# Reshaping a nanobody against a lactose-specific EIIA protein

The target is the lactose-specific EIIA component of a bacterial phosphotransferase system, from the Terrabacteria group. Its binding site is a helical surface of hydrophobic side chains bordered by charged ones.

Target sequence: MNREEATLLGFEIVAYAGDARSKLLEALNAAQAGEYDRAEELVAAADDCIVDAHKAQTSLLAKEAQGDDIELSVTLMHGQDHLMTTILLKDLMKHLIELYKRGS

Starting nanobody (VHH): DVQLVESGGGLVQPGGSLRLSCAASGFTIRSYALSWFRQAPGKEREFIGAIVGERGAAYYADSEKGRFTISRDNSKNTLYLQMNSLRPEDTAVYYCAASEGLSLLDEDSIEYWGQGTLVTVSS

The predicted pose of the binder on its target:
Amino acid sequence: MNREEATLLGFEIVAYAGDARSKLLEALNAAQAGEYDRAEELVAAADDCIVDAHKAQTSLLAKEAQGDDIELSVTLMHGQDHLMTTILLKDLMKHLIELYKRGS
Amino acid sequence: DVQLVESGGGLVQPGGSLRLSCAASGFTIRSYALSWFRQAPGKEREFIGAIVGERGAAYYADSEKGRFTISRDNSKNTLYLQMNSLRPEDTAVYYCAASEGLSLLDEDSIEYWGQGTLVTVSS
């Protein structure tokens, strides 16, 4: 995998993780407004985006397992960081939505 | 049925501009990567750029930075390529393509291709 291919893969991961993060933040806005069913729908939709990002990440692991050299790309590394922080945000969502429910 | 139909090609003078359209039908866009390729006479098809994800993040090949802009209008289900400062070496058949995810540079992984639209840049 050359640098251009690794950069494109990283860009794709960032794009899907970004879509998920946007939905998770909108879910918090919905919960703040008392729209809890909509918040849960947005969390579920974000999970679908995370699945797409994870598929992209898994293709990288498969290439490494085949013994392919993978050129360094800062964008690919950033994609990993973006995905991990987005997954953390998703894991917190039940707690954050519950806080809004109790605070109303 | 998925269809991709390019339009907007034609004859243009060097330094001119063109906007290509790619009308898509028969699919939903949640995870689709939409891309532009071109093939000059006697050359291999080459990647120009792509738009990925629901928010429409755009990526461009290094060779095309600064002159071409990819955009999408979700209400019209249409992909666009704005080409400025055109040169004779931009003469090619331009294709739009769609795939579900990853393989924008791997033509064998492209699920759907348009028929192409010819752009000729000449005096």

Numbering runs sequentially along each chain rather than by an antibody convention, and every swap is in the nanobody. However plausible they look, the structures and binding effects here are computed, not measured.

At the start, V52, A57 and Y59 of CDR2 cover a patch formed by target L8, F11, A15 and Y16. Nanobody R30, E54 and R55 form salt bridges with target D52, K23 and D19, respectively, while CDR3 contributes three leucines. Each round modifies the incumbent, the best design so far.

## Round 1: R30L, V52W, R55T, L104F

With R30L, V52W, R55T and L104F, the nanobody is a far poorer predicted binder. Replacing both arginines removes the charges paired with target D52 and D19, while tryptophan may crowd target F11, A15 and Y16. The variant has no reliable pose, so these explanations are inferences.

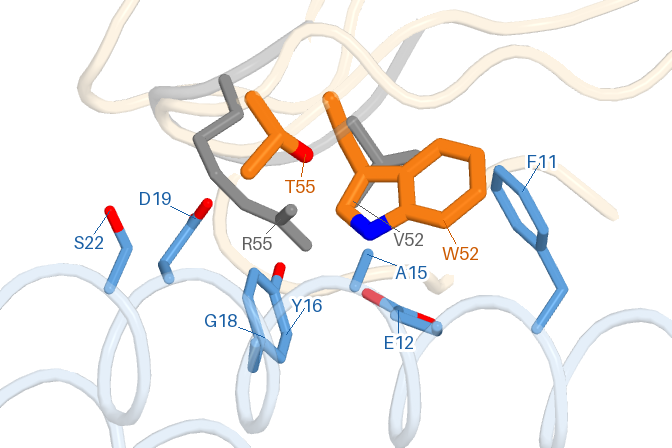
V52W and R55T on the incumbent's pose, with old side chains gray, new ones orange and target residues, including F11, Y16 and D19, blue. Here and below, any dashes link polar atoms that lie close in one sampled model; the text goes by what most predictions agree on, which may be fewer bonds.

## Round 2: R30I, E54D, G101A, L105N

The combination R30I, E54D, G101A and L105N greatly underperforms in silico. Isoleucine cannot reproduce the CDR1 salt bridge to target D52, whereas aspartate shortens the side chain facing target K23 but keeps its charge. Without a trustworthy pose, no single swap can be blamed.

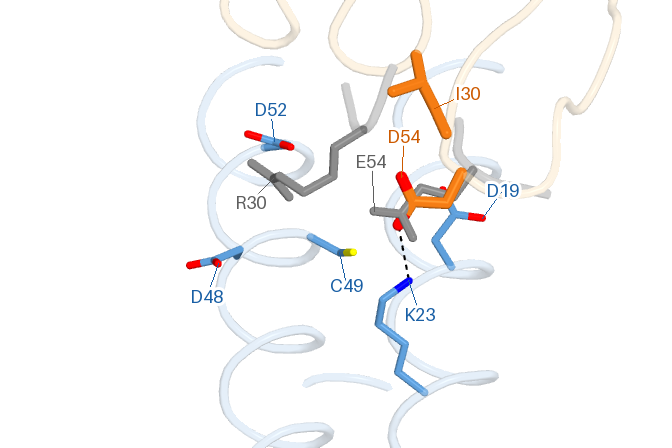
E54D and R30I with target D19, K23, D48 and D52.

## Round 3: E54K, R55N, L105K

After E54K, R55N and L105K, the modelled interaction gets much weaker. The incumbent offers an acid to target K23 and a base to target D19. Reversing one charge and neutralizing the other probably spoils that match, although the new contacts are uncertain.

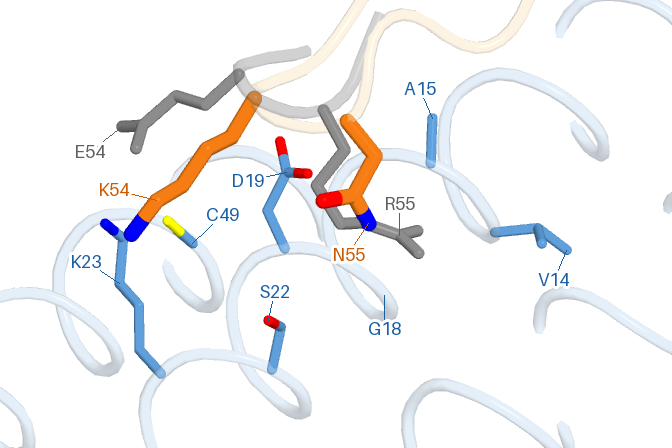
R55N and E54K laid onto the incumbent's pose, with target D19, S22 and K23.

## Round 4: S31K, G53R, Y59L

S31K, G53R and Y59L make the nanobody far less likely to bind, by the model. Nanobody G53 only grazes target Y16 and D19, but there may be little room there for arginine. Leucine also lacks the ring that Y59 lays against target L8 and F11. No dependable pose tests either idea.

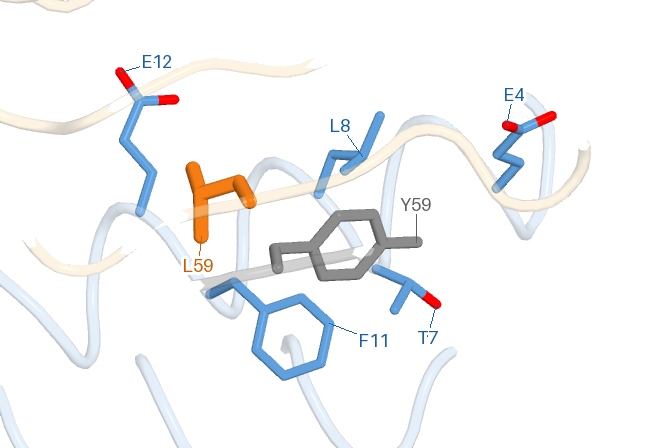
Y59L with target T7, L8 and F11.

## Round 5: S31Y, V52Y, A58M

The S31Y, V52Y and A58M variant is expected to be a weaker binder. Of the replaced residues, only V52 is well packed, against target F11, A15 and Y16. An oversized tyrosine there is a reasonable suspect, though the variant's placement is unresolved.

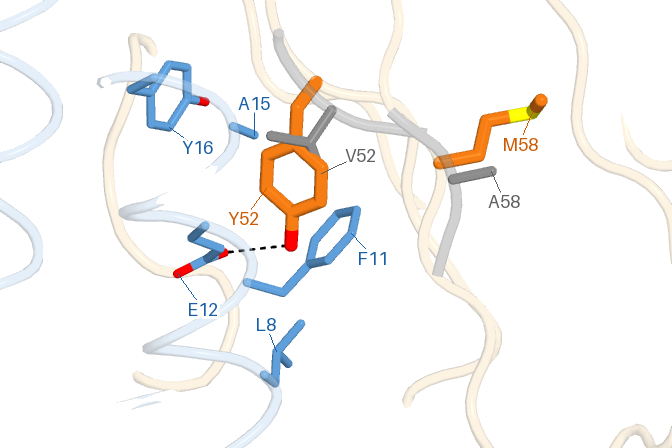
V52Y and A58M with target F11, A15 and Y16.

## Round 6: S31N, R55S, L104F

Together, S31N, R55S and L104F give a much poorer predicted binder. Short, neutral serine cannot replace the salt bridge from R55 to target D19, and phenylalanine adds bulk where L104 meets target L8. Either could matter, as no clear pose emerges.

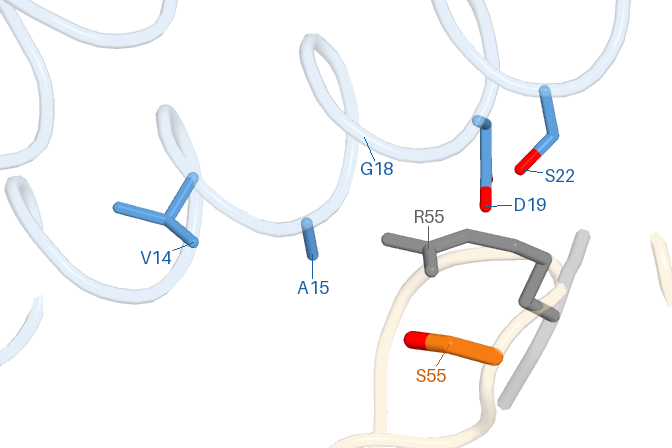
R55S with target A15, G18 and D19.

## Round 7: A33P, L102A, L105G

With A33P, L102A and L105G, the nanobody performs about the same in silico, and the incumbent stays. Residue 102 moves from target K55 to A56, while residue 105 gives up packing on target E5 and only brushes L8. Nanobody L104 leaves target L8 and R55 loses its backbone hydrogen bond to target D19, but Y59 gains target T7. The two replaced leucines appear dispensable.

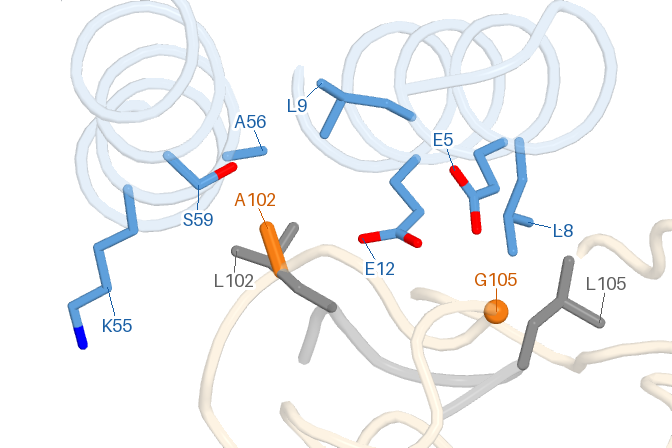
L102A and L105G with target E5, L8, K55 and A56.

## Round 8: S31N, V52F, E54K, R55T

Swapping in S31N, V52F, E54K and R55T makes the modelled interaction far weaker. CDR2 again loses the charges that complement target K23 and D19, and a ring replaces its compact valine. The new geometry is uncertain, but both mismatched charge and crowding are plausible.

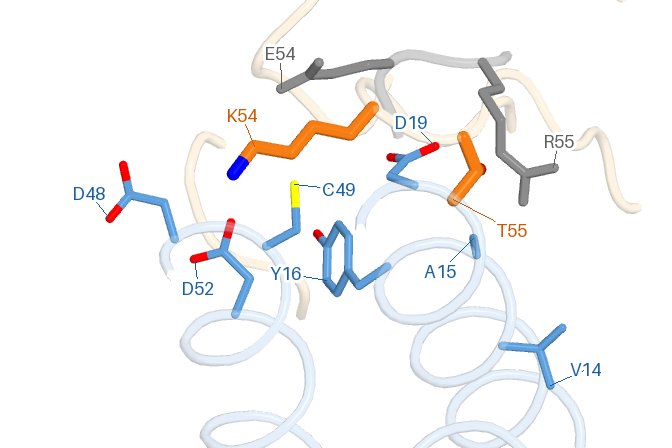
R55T and E54K laid onto the incumbent's pose, with target A15, Y16 and D19.

## Round 9: S31N, V52M, G53H, A58V

The design carrying S31N, V52M, G53H and A58V underperforms in silico by a wide margin. Flexible methionine replaces a branched residue on the target's hydrophobic patch, and histidine adds bulk near target Y16 and D19. CDR2 may no longer lie close to the helix, though no reliable pose confirms this.

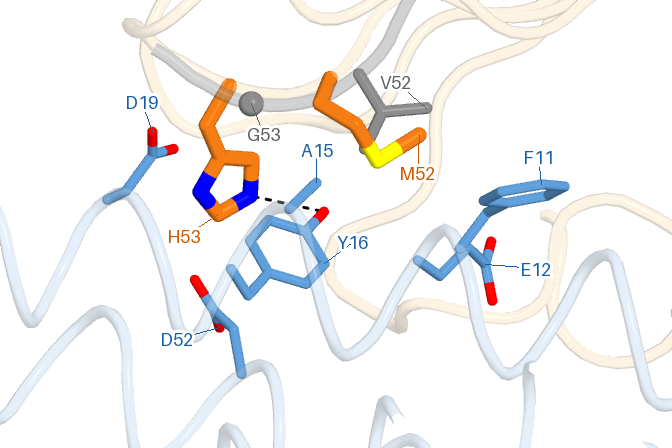
V52M and G53H with target F11, A15, Y16 and D19.

## Round 10: S31L, G53N, Y59D

With S31L, G53N and Y59D, binding is much less likely, by the model. The variant cannot be placed with confidence, but in the old pose aspartate would face nonpolar target L8 and F11, where burying a charge is costly. Losing the nanobody's G53 may also contribute.

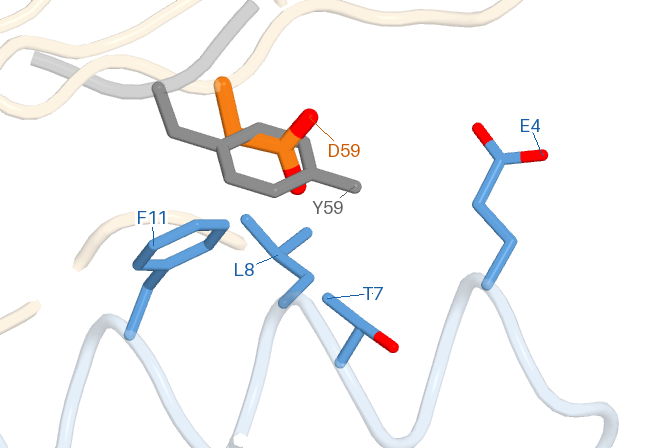
Y59D with target E4, T7, L8 and F11.

## Round 11: S31N, V52T, G53S

S31N, V52T and G53S yield what is expected to be a far weaker binder, so the starting design remains the incumbent. Threonine resembles valine in shape but brings a hydroxyl to the patch around target F11, and serine restricts the backbone more than glycine does. With no settled pose, this only suggests that polarity or loop shape matters alongside size.

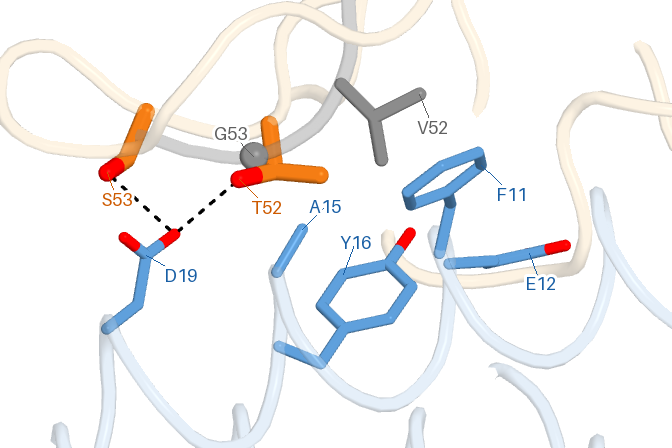
V52T and G53S with target F11, A15, Y16 and D19.

## Round 12: V52I, A58I, G101P

With V52I, A58I and G101P, the nanobody is a better predicted binder and becomes the incumbent. Its I52 keeps valine's contacts with target F11, A15 and Y16, while residue 58 still only skims target F11. In CDR3, P101 rests against target Y16, which glycine scarcely reaches. Nanobody R55 also gains a hydrogen bond to the backbone of target A15. Fuller nonpolar packing and a stiffer CDR3 may both help, but the swaps share the credit.

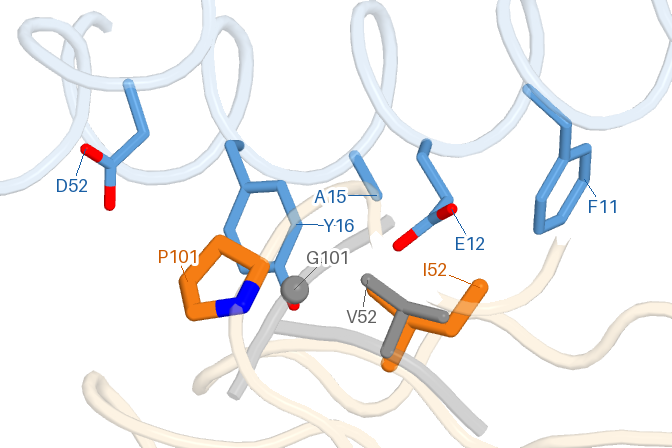
V52I and G101P with target F11, A15 and Y16.

## Round 13: R55N, A57W, P101L

After R55N, A57W and P101L, the modelled interaction gets weaker, and the incumbent stands. The pose shifts. Nanobody W57 reaches beyond target F11 to A15, G18 and D19, but N55 offers target D19 a hydrogen bond in place of a salt bridge. Residue 101 leaves target Y16 for E12 and A56. The added contacts apparently do not repay those lost.

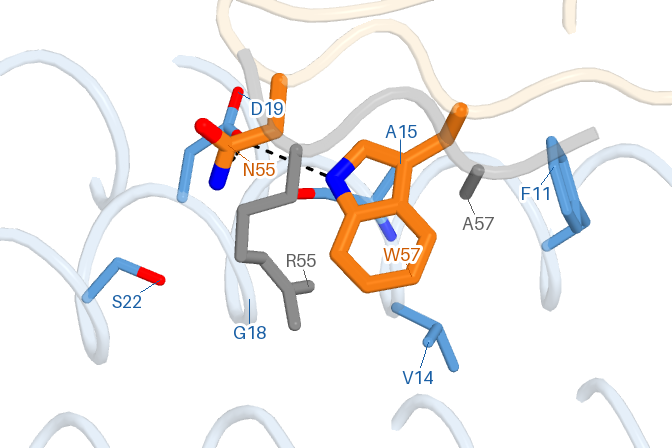
R55N and A57W with target F11, A15, G18 and D19.

## Round 14: I52V, I58A, L102A

The combination I52V, I58A and L102A underperforms in silico and is set aside. In the incumbent, L102 now lies against target E12, Y16, D52 and A53, with a backbone hydrogen bond to E12; alanine makes only glancing contacts. Valine still covers the hydrophobic patch, but nanobody R55 loses its bond to target A15. The effect of L102A cannot be separated from the two reversions.

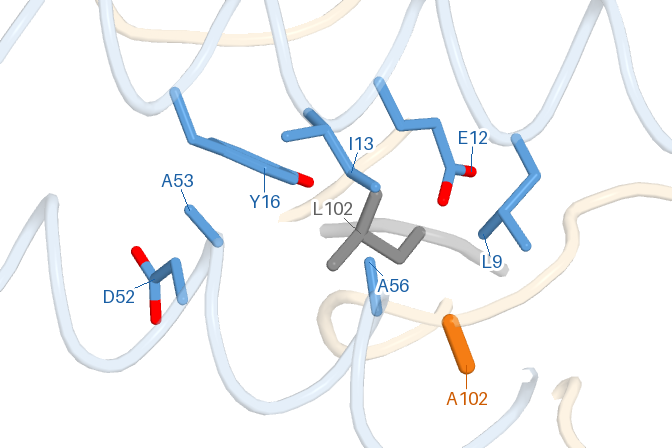
L102A with target E12, Y16, D52 and A53.

## Round 15: L102G, S103L, L105N

The L102G, S103L and L105N variant outperforms the incumbent in silico and replaces it. Its G102 keeps the backbone hydrogen bond to target E12, suggesting that a large side chain is unnecessary here. Where serine only grazes target E12, L103 reaches target S59 and K63, whose long hydrocarbon stem can suit a leucine.

Residue 105 keeps target L8 but loses E5. Nanobody F47, I52 and P101 gain packing on target L8, E12 and K55, respectively, although R55 loses its bond to target A15. Redistributed packing may explain the gain.

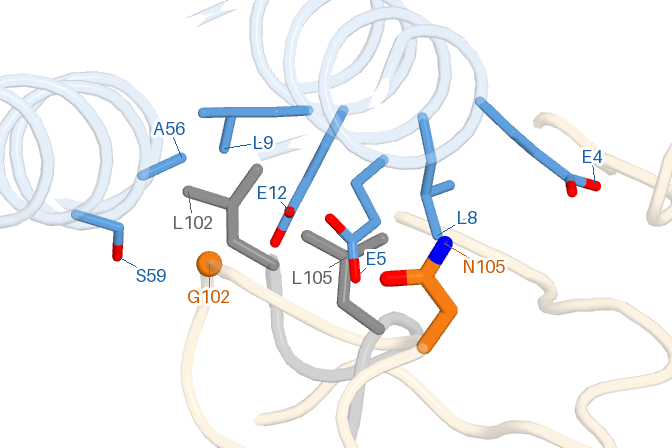
L102G and L105N with target E5, L8 and E12.

## Round 16: Y32K, A33P, E54D, S109N

Y32K, A33P, E54D and S109N make the nanobody more likely to bind, by the model, and all four are kept. Its D54 preserves the salt bridge to target K23 and the backbone hydrogen bond to target D19, despite bringing like charges close together. Nanobody P33 lightly touches target E12 and Y16, while positions 32 and 109 make no lasting contact before or after. The contacts do not explain the improvement.

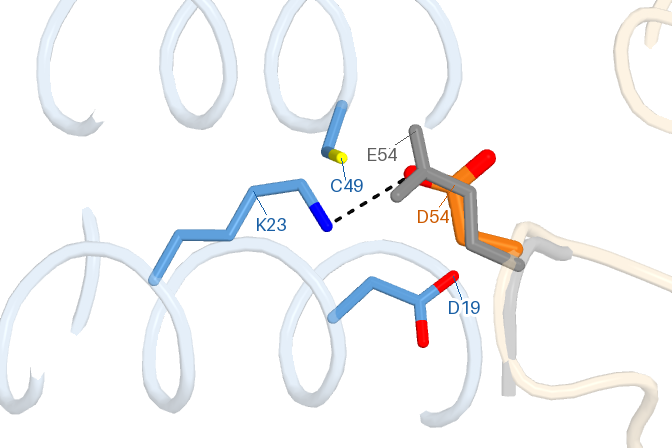
E54D with target D19, K23 and C49.

## The resulting design

The best design combines the swaps of rounds 12, 15 and 16. It is a far better predicted binder than the start, with a confidently modelled interface.

Final sequence: DVQLVESGGGLVQPGGSLRLSCAASGFTIRSKPLSWFRQAPGKEREFIGAIIGDRGAIYYADSEKGRFTISRDNSKNTLYLQMNSLRPEDTAVYYCAASEPGLLNDEDNIEYWGQGTLVTVSS

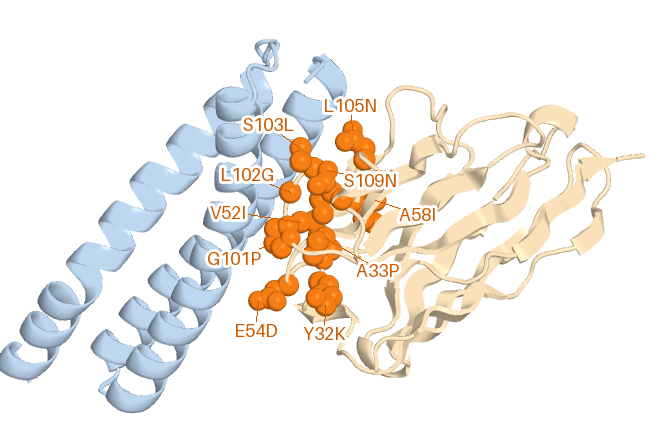
The final complex, with the target pale blue, the nanobody pale orange and side chains that differ from the start as orange spheres.

## What this target wants from a binder

Because swaps come in groups, preferences at single positions are inferred. Over target L8, F11, A15 and Y16, the predictions favor a branched nonpolar residue at nanobody position 52, glycine at 53, alanine at 57 and tyrosine at 59. Beside that patch, they favor an acid at 54 for target K23 and arginine at 55 for target D19.

In CDR3, the favored arrangement pairs E100 with target K55, sets P101 on target Y16, bonds the backbone of residue 102 to target E12 and extends L103 to target S59 and K63. Positions 102 and 105 need not be leucine.

The changes to avoid are those found only in poorer predicted binders, notably aromatic, polar or long flexible residues at 52, side chains at 53, lysine at 54, loss of arginine at 30 or 55, and loss of the ring at 59.